# A nanobody against a Burkholderiales response regulator

The starting design was a nanobody (VHH) that sat across a largely helical face of a two-component system response regulator from Burkholderiales. Structures and binding effects here were all predicted by a model, and experiments might show something different.

Target: MRTLFVEDNAELREQIGELLAEEGLAVVDCDCAEDALRLYTTQRFDLVITDVSLPQMSGIDLARAILRAQPGAWVVFLSGYALGENLSSFGPHVRALLKPFELEQLQALVEAVRASCSLRA

Starting nanobody: QVQLVESGGGSVQPGGSLRLSCVVSGYGFRIVYWGWFRQVPGKGLEWVSGILTEPGTTYYADSVKGRFTISQDNAKNTVYLQMNSLKPEDTAMYYCAAMITPEDEEFPYMYWGKGTQVTVSS

Here is the predicted structure of the unmutated complex.
Amino acid sequence: MRTLFVEDNAELREQIGELLAEEGLAVVDCDCAEDALRLYTTQRFDLVITDVSLPQMSGIDLARAILRAQPGAWVVFLSGYALGENLSSFGPHVRALLKPFELEQLQALVEAVRASCSLRA
Amino acid sequence: QVQLVESGGGSVQPGGSLRLSCVVSGYGFRIVYWGWFRQVPGKGLEWVSGILTEPGTTYYADSVKGRFTISQDNAKNTVYLQMNSLKPEDTAMYYCAAMITPEDEEFPYMYWGKGTQVTVSS
């Protein structure tokens, strides 16, 4: 699965990026929402994983733009706090992981995305 | 089919003002995001400002915050960039961009104008 990963902290971006790759994701990362929008419109992604706290445009604002442009997109928020919003209001394939998260939580999300994309063709 | 046309560029003295406009023409589309970008020859493309068309939230690079204002007129498919207190460092080719999912597509594209030159010099 081709995955866009957005995280402004370079150390976390590297560490989480490696975890995602170990789960078999083809990861393209960037450090801000503005670059993520450009990448999203020039490549095709099966999954977007974004930190909520980003400079300028937040991960929530990024997700709103993506989901308004492509309502069925898979978006996973990484957050250090409970979002307080109903995730289903963003779209049918929106999920969140509260940091710190267990590896099993990440694996379960990846499997849900795979099941959704494949339908075992 | 989708075309973006910028206007309003030109030459001004430091401290001056300019207002850029960008209009999208074409059929069967909804604009999700507008961006203004700029490029100095020999440098990479720099994001300047953006606006989400709903609910209208605006964003600015630190280098222009407080001096530039992005705004939109959704009825006219137009975005504006009001540039005040211009500095020589603002000299660049300015491009507008629009994020759109075409009616016959499932995925969004970023469409770009050809640019309008802004020159700030004494």

Numbering is sequential along each chain, with no antibody scheme. The binder's CDR3 lay over target L37, Y40 and T41 and reached R44 and Q70. CDR1 covered target L37, M57 and A65, while CDR2 met Q56 and D61, and both loops touched R68. Framework residues lay against target E34, R38 and Q56.

Each step mutated the binder and was compared with the reference, the best design up to that point.

## Around target R68, R44 and M57

In step 1, the R30Q variant was predicted to bind about as tightly as the reference and was not kept. In CDR1, R30 had hydrogen-bonded to the backbone of target R68, at the cost of bringing like charges together. Glutamine simply rested against R68, so the lost bond and the relieved repulsion may have cancelled.

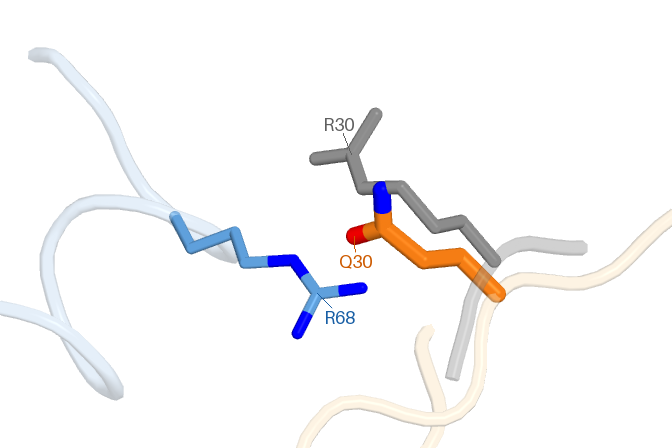
R30Q beside target R68, with the old side chain gray, the new one orange and target residues blue. Dashes in these pictures mark polar contacts in a single prediction; only those that persist from model to model count as bonds in the text.

Predicted affinity fell in step 2, after E54D in CDR2 and Y109W in CDR3. The shorter aspartate still touched target R68 but lost the salt bridge, and tryptophan lay against target R44 without tyrosine's hydrogen bond. Either loss could have been responsible.

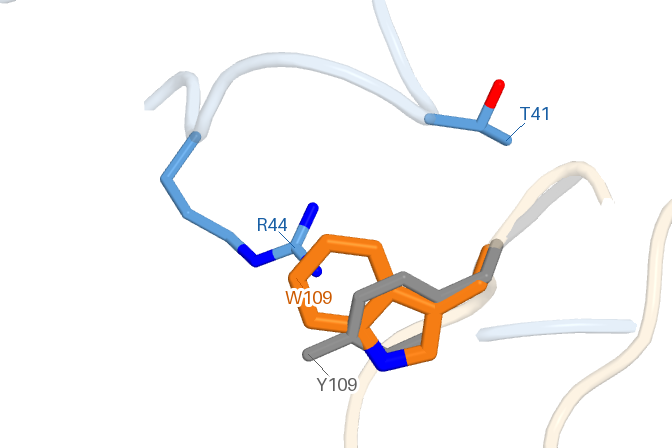
Y109W with target T41 and R44.

Step 3, Y33I with Y109D, left a much weaker binder by prediction. The CDR1 residue Y33 had covered target L37 and M57, and Y109 had bonded to target R44. The variant could not be placed reliably, so its new contacts were unknown.

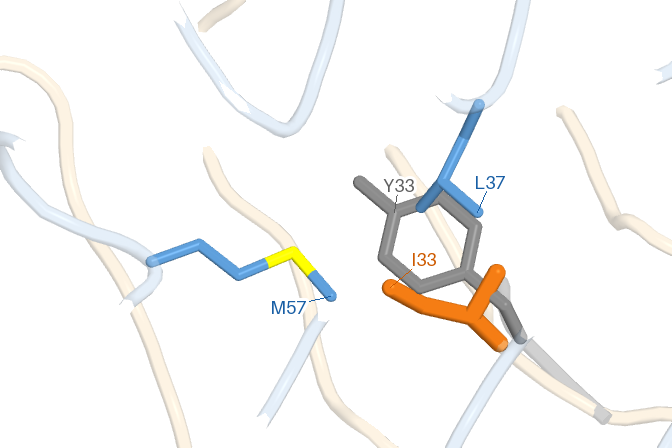
Y33I with target L37 and M57.

In step 4, the Y33V variant was predicted to bind far less tightly, again without a trustworthy pose. A change at this position alone was therefore enough, probably because valine is too short to cover target L37 and M57 as the ring did. The starting design remained the reference.

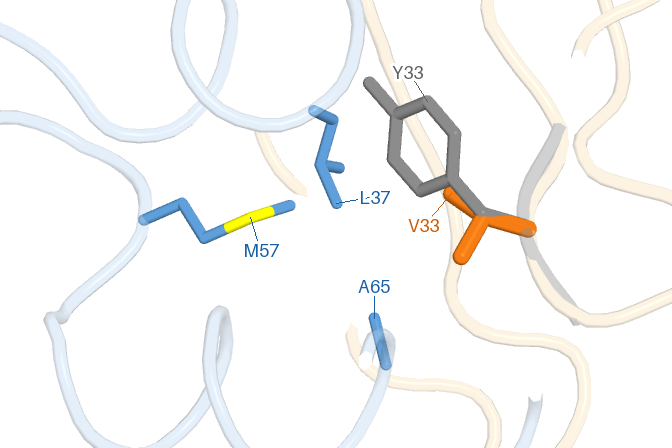
Y33V laid onto the earlier design's pose, with target L37, M57 and A65.

## CDR3 and the helix bearing target T41

Computed affinity improved in step 5 with M110Y, which became the reference. Methionine had touched target L37 and T41, whereas tyrosine lay against R38 and T41. A flat ring plausibly suits the long arginine side chain. The surroundings also adjusted: the backbones of binder I31 and E106 gained hydrogen bonds to target R68 and Q70, while binder T101 and Y109 lost theirs.

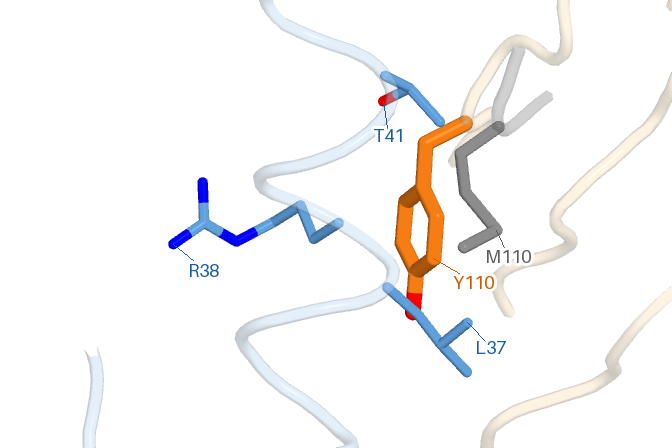
M110Y with target L37, R38 and T41.

Step 6, M99F with F107Y, made a stronger binder in the model, and both CDR3 mutations were carried forward. F99 kept methionine's contacts with target L37 and T41 and extended to Y40 and A69. F107 had rested on target T41, Q43 and R44. Tyrosine packed against Y40, Q43, R44 and Q70 and hydrogen-bonded to the backbone of Y40 and Q43. Both changes looked favorable, but their contributions were not separated.

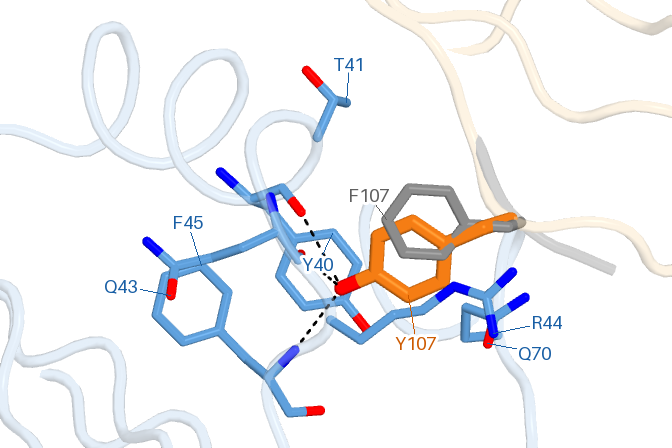
F107Y among target Y40, T41, Q43, R44, F45 and Q70.

## CDR1 and the surface around target L37

In step 7, the V32G variant was expected to bind about as tightly as the reference and was set aside. Valine had leaned on target A65 and R68, which glycine only grazed. New hydrogen bonds, from binder R30 to the backbone of target A69 and from the backbone of binder Y60 to target Q56, may have compensated.

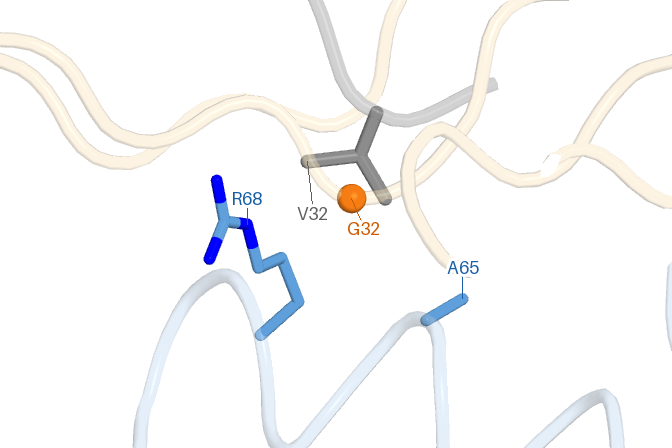
V32G with target A65 and R68.

Predicted affinity dropped sharply in step 8, after Y33F and Y110L. Phenylalanine preserved the contacts with target L37 and M57. Y110 had by now reached target L37 as well as R38 and T41, and leucine kept only the latter two. That cast suspicion on position 110, although the missing hydroxyl at 33 could also have mattered.

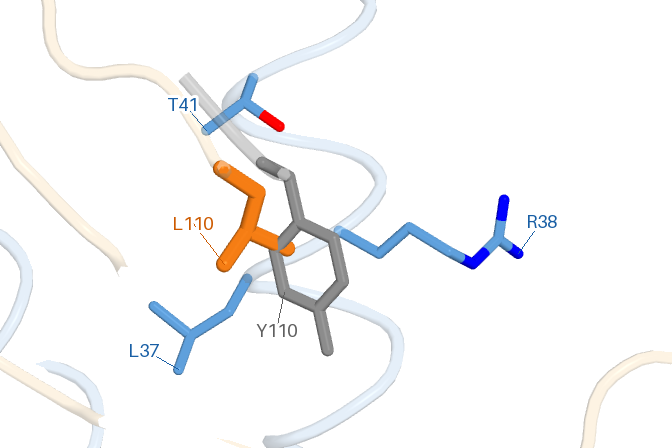
Y110L with target L37, R38 and T41.

Step 9, Y33N with T101I, gave a far weaker predicted binder. Y33 had covered target L37 and M57, and T101 in CDR3 had touched target A69. No dependable pose emerged. A small polar amide seemed a poor match for that hydrophobic patch, but the isoleucine could not be judged separately.

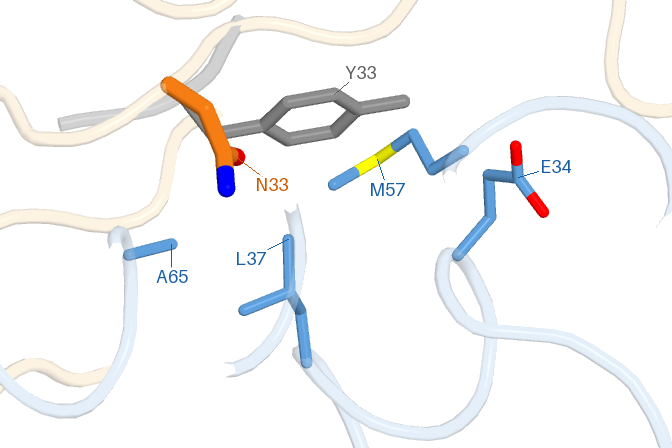
Y33N laid onto the earlier design's pose, with target E34, L37, M57 and A65.

In step 10, the variant with R30S and Y33I was computed to bind much less tightly. Position 30 hardly reached target R68 before or after. I33 kept target M57 and picked up A65 but let go of L37, suggesting that hydrophobicity could not replace the ring's reach.

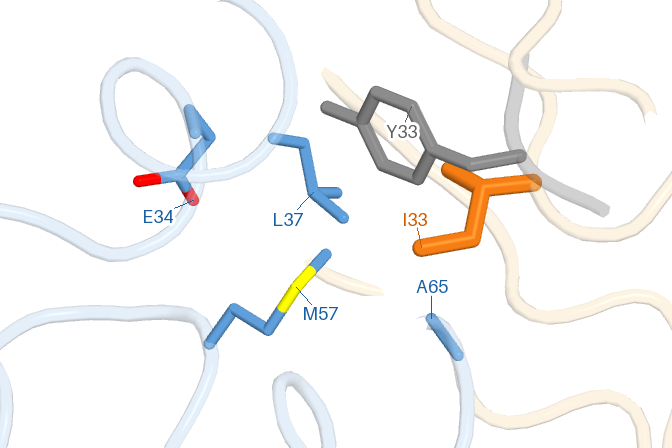
Y33I with target E34, L37, M57 and A65.

Modelled affinity was greatly reduced in step 11, after Y33H and E54R, and the pose was uncertain. Histidine offered a smaller, more polar ring where tyrosine had covered target L37 and M57. Arginine put a positive charge where glutamate had touched target R68. Either could have been harmful.

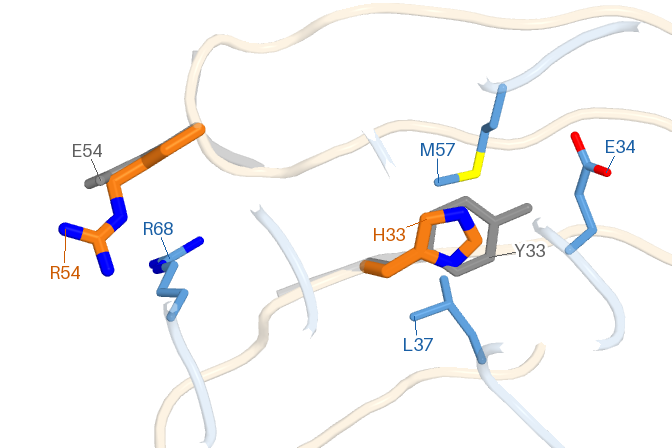
Y33H and E54R laid onto the earlier design's pose, with target E34, L37, M57 and R68.

Step 12, Y110L alone, left a much weaker binder in the prediction. Leucine again touched target R38 and T41 but missed L37, and binder T101 and P108 lost contact with target A69 and T41, respectively. This mutation was sufficient to explain step 8, leaving the effect of Y33F unresolved. The step 6 design remained the reference.

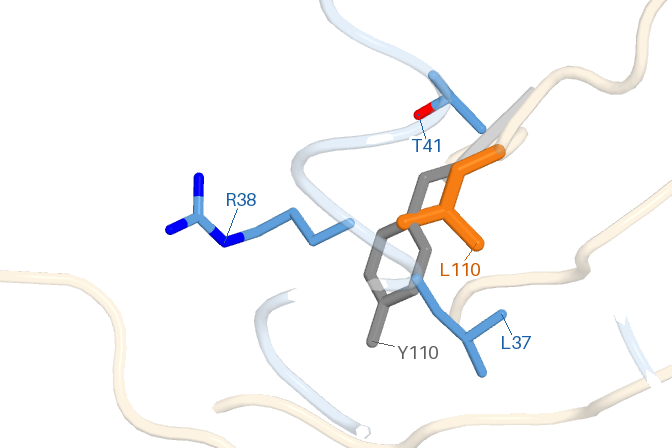
Y110L on its own, with target L37, R38 and T41.

## CDR2 and the rim of the interface

In step 13, the variant with Y59V and Y109R was predicted to bind about as well as the reference and was not adopted. In CDR2, V59 still touched target Q56 and M57 but gave up the hydrogen bond to D61, which suggested that the bond was dispensable. Position 109 only brushed target T41 with either side chain.

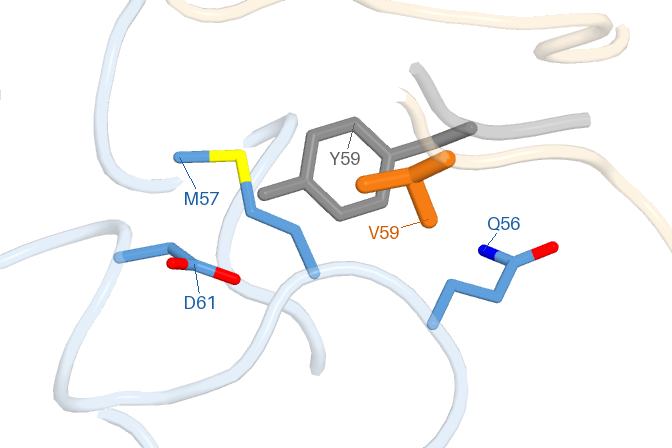
Y59V with target Q56, M57 and D61.

Expected affinity declined in step 14 with L52V. This CDR2 leucine had packed against target M57 and D61, whereas valine scarcely reached M57. The side chain was probably just too short.

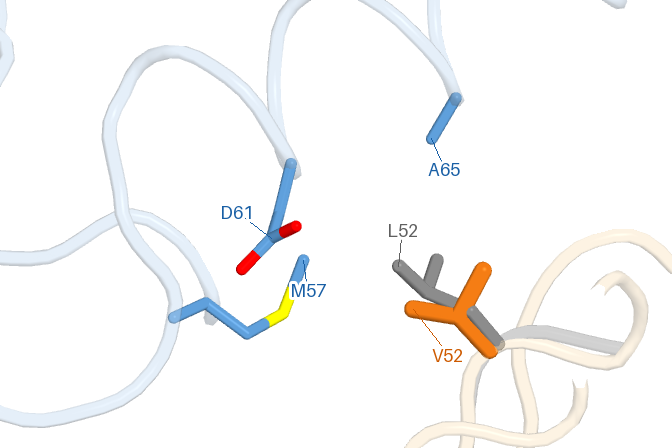
L52V with target M57, D61 and A65.

Step 15, R30I with Y109G, produced a stronger predicted binder, and both mutations entered the reference. Before and after, position 30 made only glancing contact with target R68, as did 109 with target T41, so the contacts did not explain the gain. Removing a positive charge near R68 or freeing the CDR3 backbone might have helped.

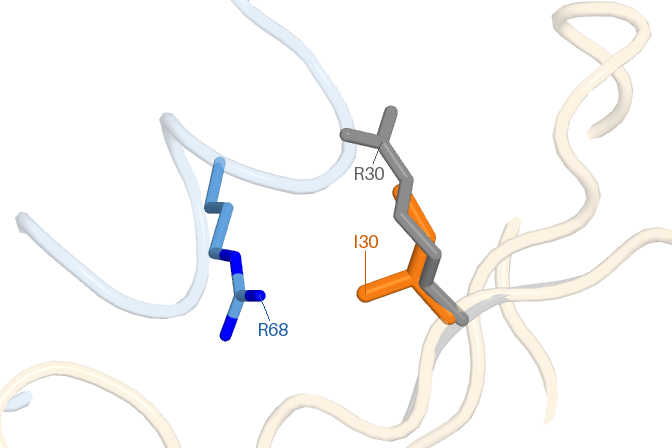
R30I beside target R68.

In step 16, the variant with V32P and Y110M was predicted to bind less tightly. Proline kept valine's contacts with target A65 and R68 and added A69. Methionine touched target L37, R38 and T41, just as tyrosine had, so the contacts gave little explanation. Losing the ring would fit step 5, but proline may also have strained CDR1.

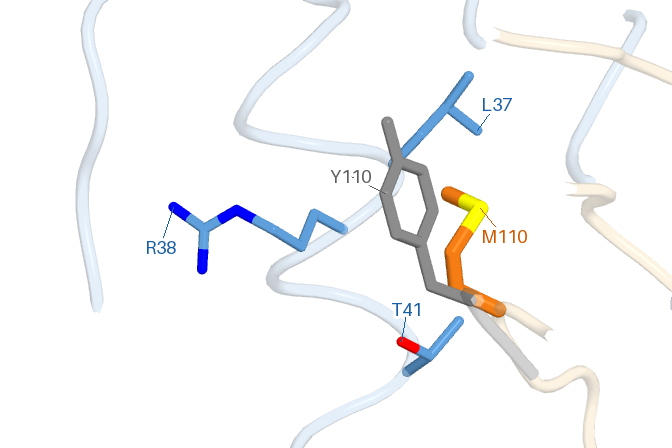
Y110M with target L37, R38 and T41.

Computed affinity went down in step 17, after L52I and Y59L. I52 kept target D61 but lost M57, while L59 kept M57 but lost Q56 and the bond to D61. Given steps 13 and 14, branching close to the backbone at 52 was a plausible cause, though it was not isolated.

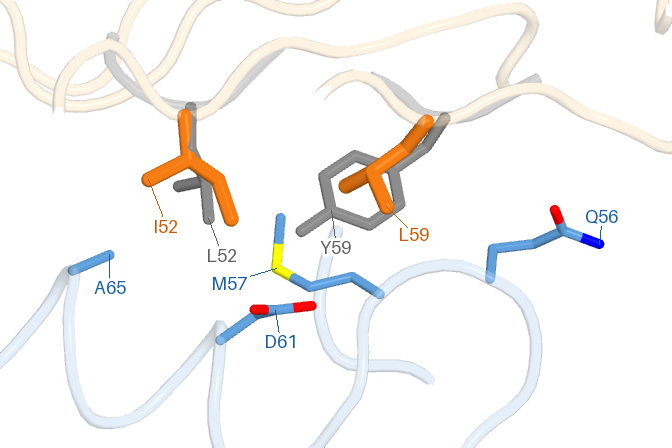
Y59L and L52I with target Q56, M57, D61 and A65.

## What this target wants

The best design was that of step 15, carrying R30I, M99F, F107Y, Y109G and M110Y. It was predicted to bind far better than the start, with a confidently modelled interface.

Final nanobody: QVQLVESGGGSVQPGGSLRLSCVVSGYGFIIVYWGWFRQVPGKGLEWVSGILTEPGTTYYADSVKGRFTISQDNAKNTVYLQMNSLKPEDTAMYYCAAFITPEDEEYPGYYWGKGTQVTVSS

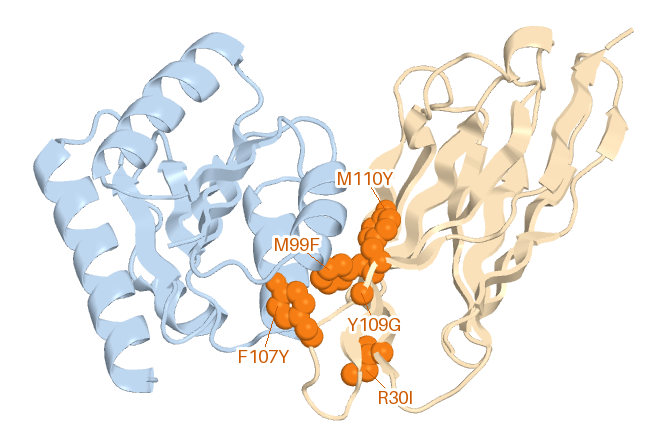
The final complex, with the target pale blue, the binder pale orange and side chains that differ from the start as orange spheres.

The predictions favored aromatic side chains around target L37 and T41. The clearest cases were binder Y33, spanning target L37 and M57, and Y110, lying across target L37, R38 and T41. As a pair, they also favored binder F99 against target Y40 and A69 and Y107, whose hydroxyl can bond to the target backbone. Leucine was preferred at binder position 52, reaching target M57 and D61.

Binder positions 30, 32, 59 and 109 appeared more tolerant, with I30 and G109 favored together. The predictions argued against small or aliphatic residues at 33, leucine at 110 and valine at 52. More tentatively, they discouraged replacing binder E54 beside target R68.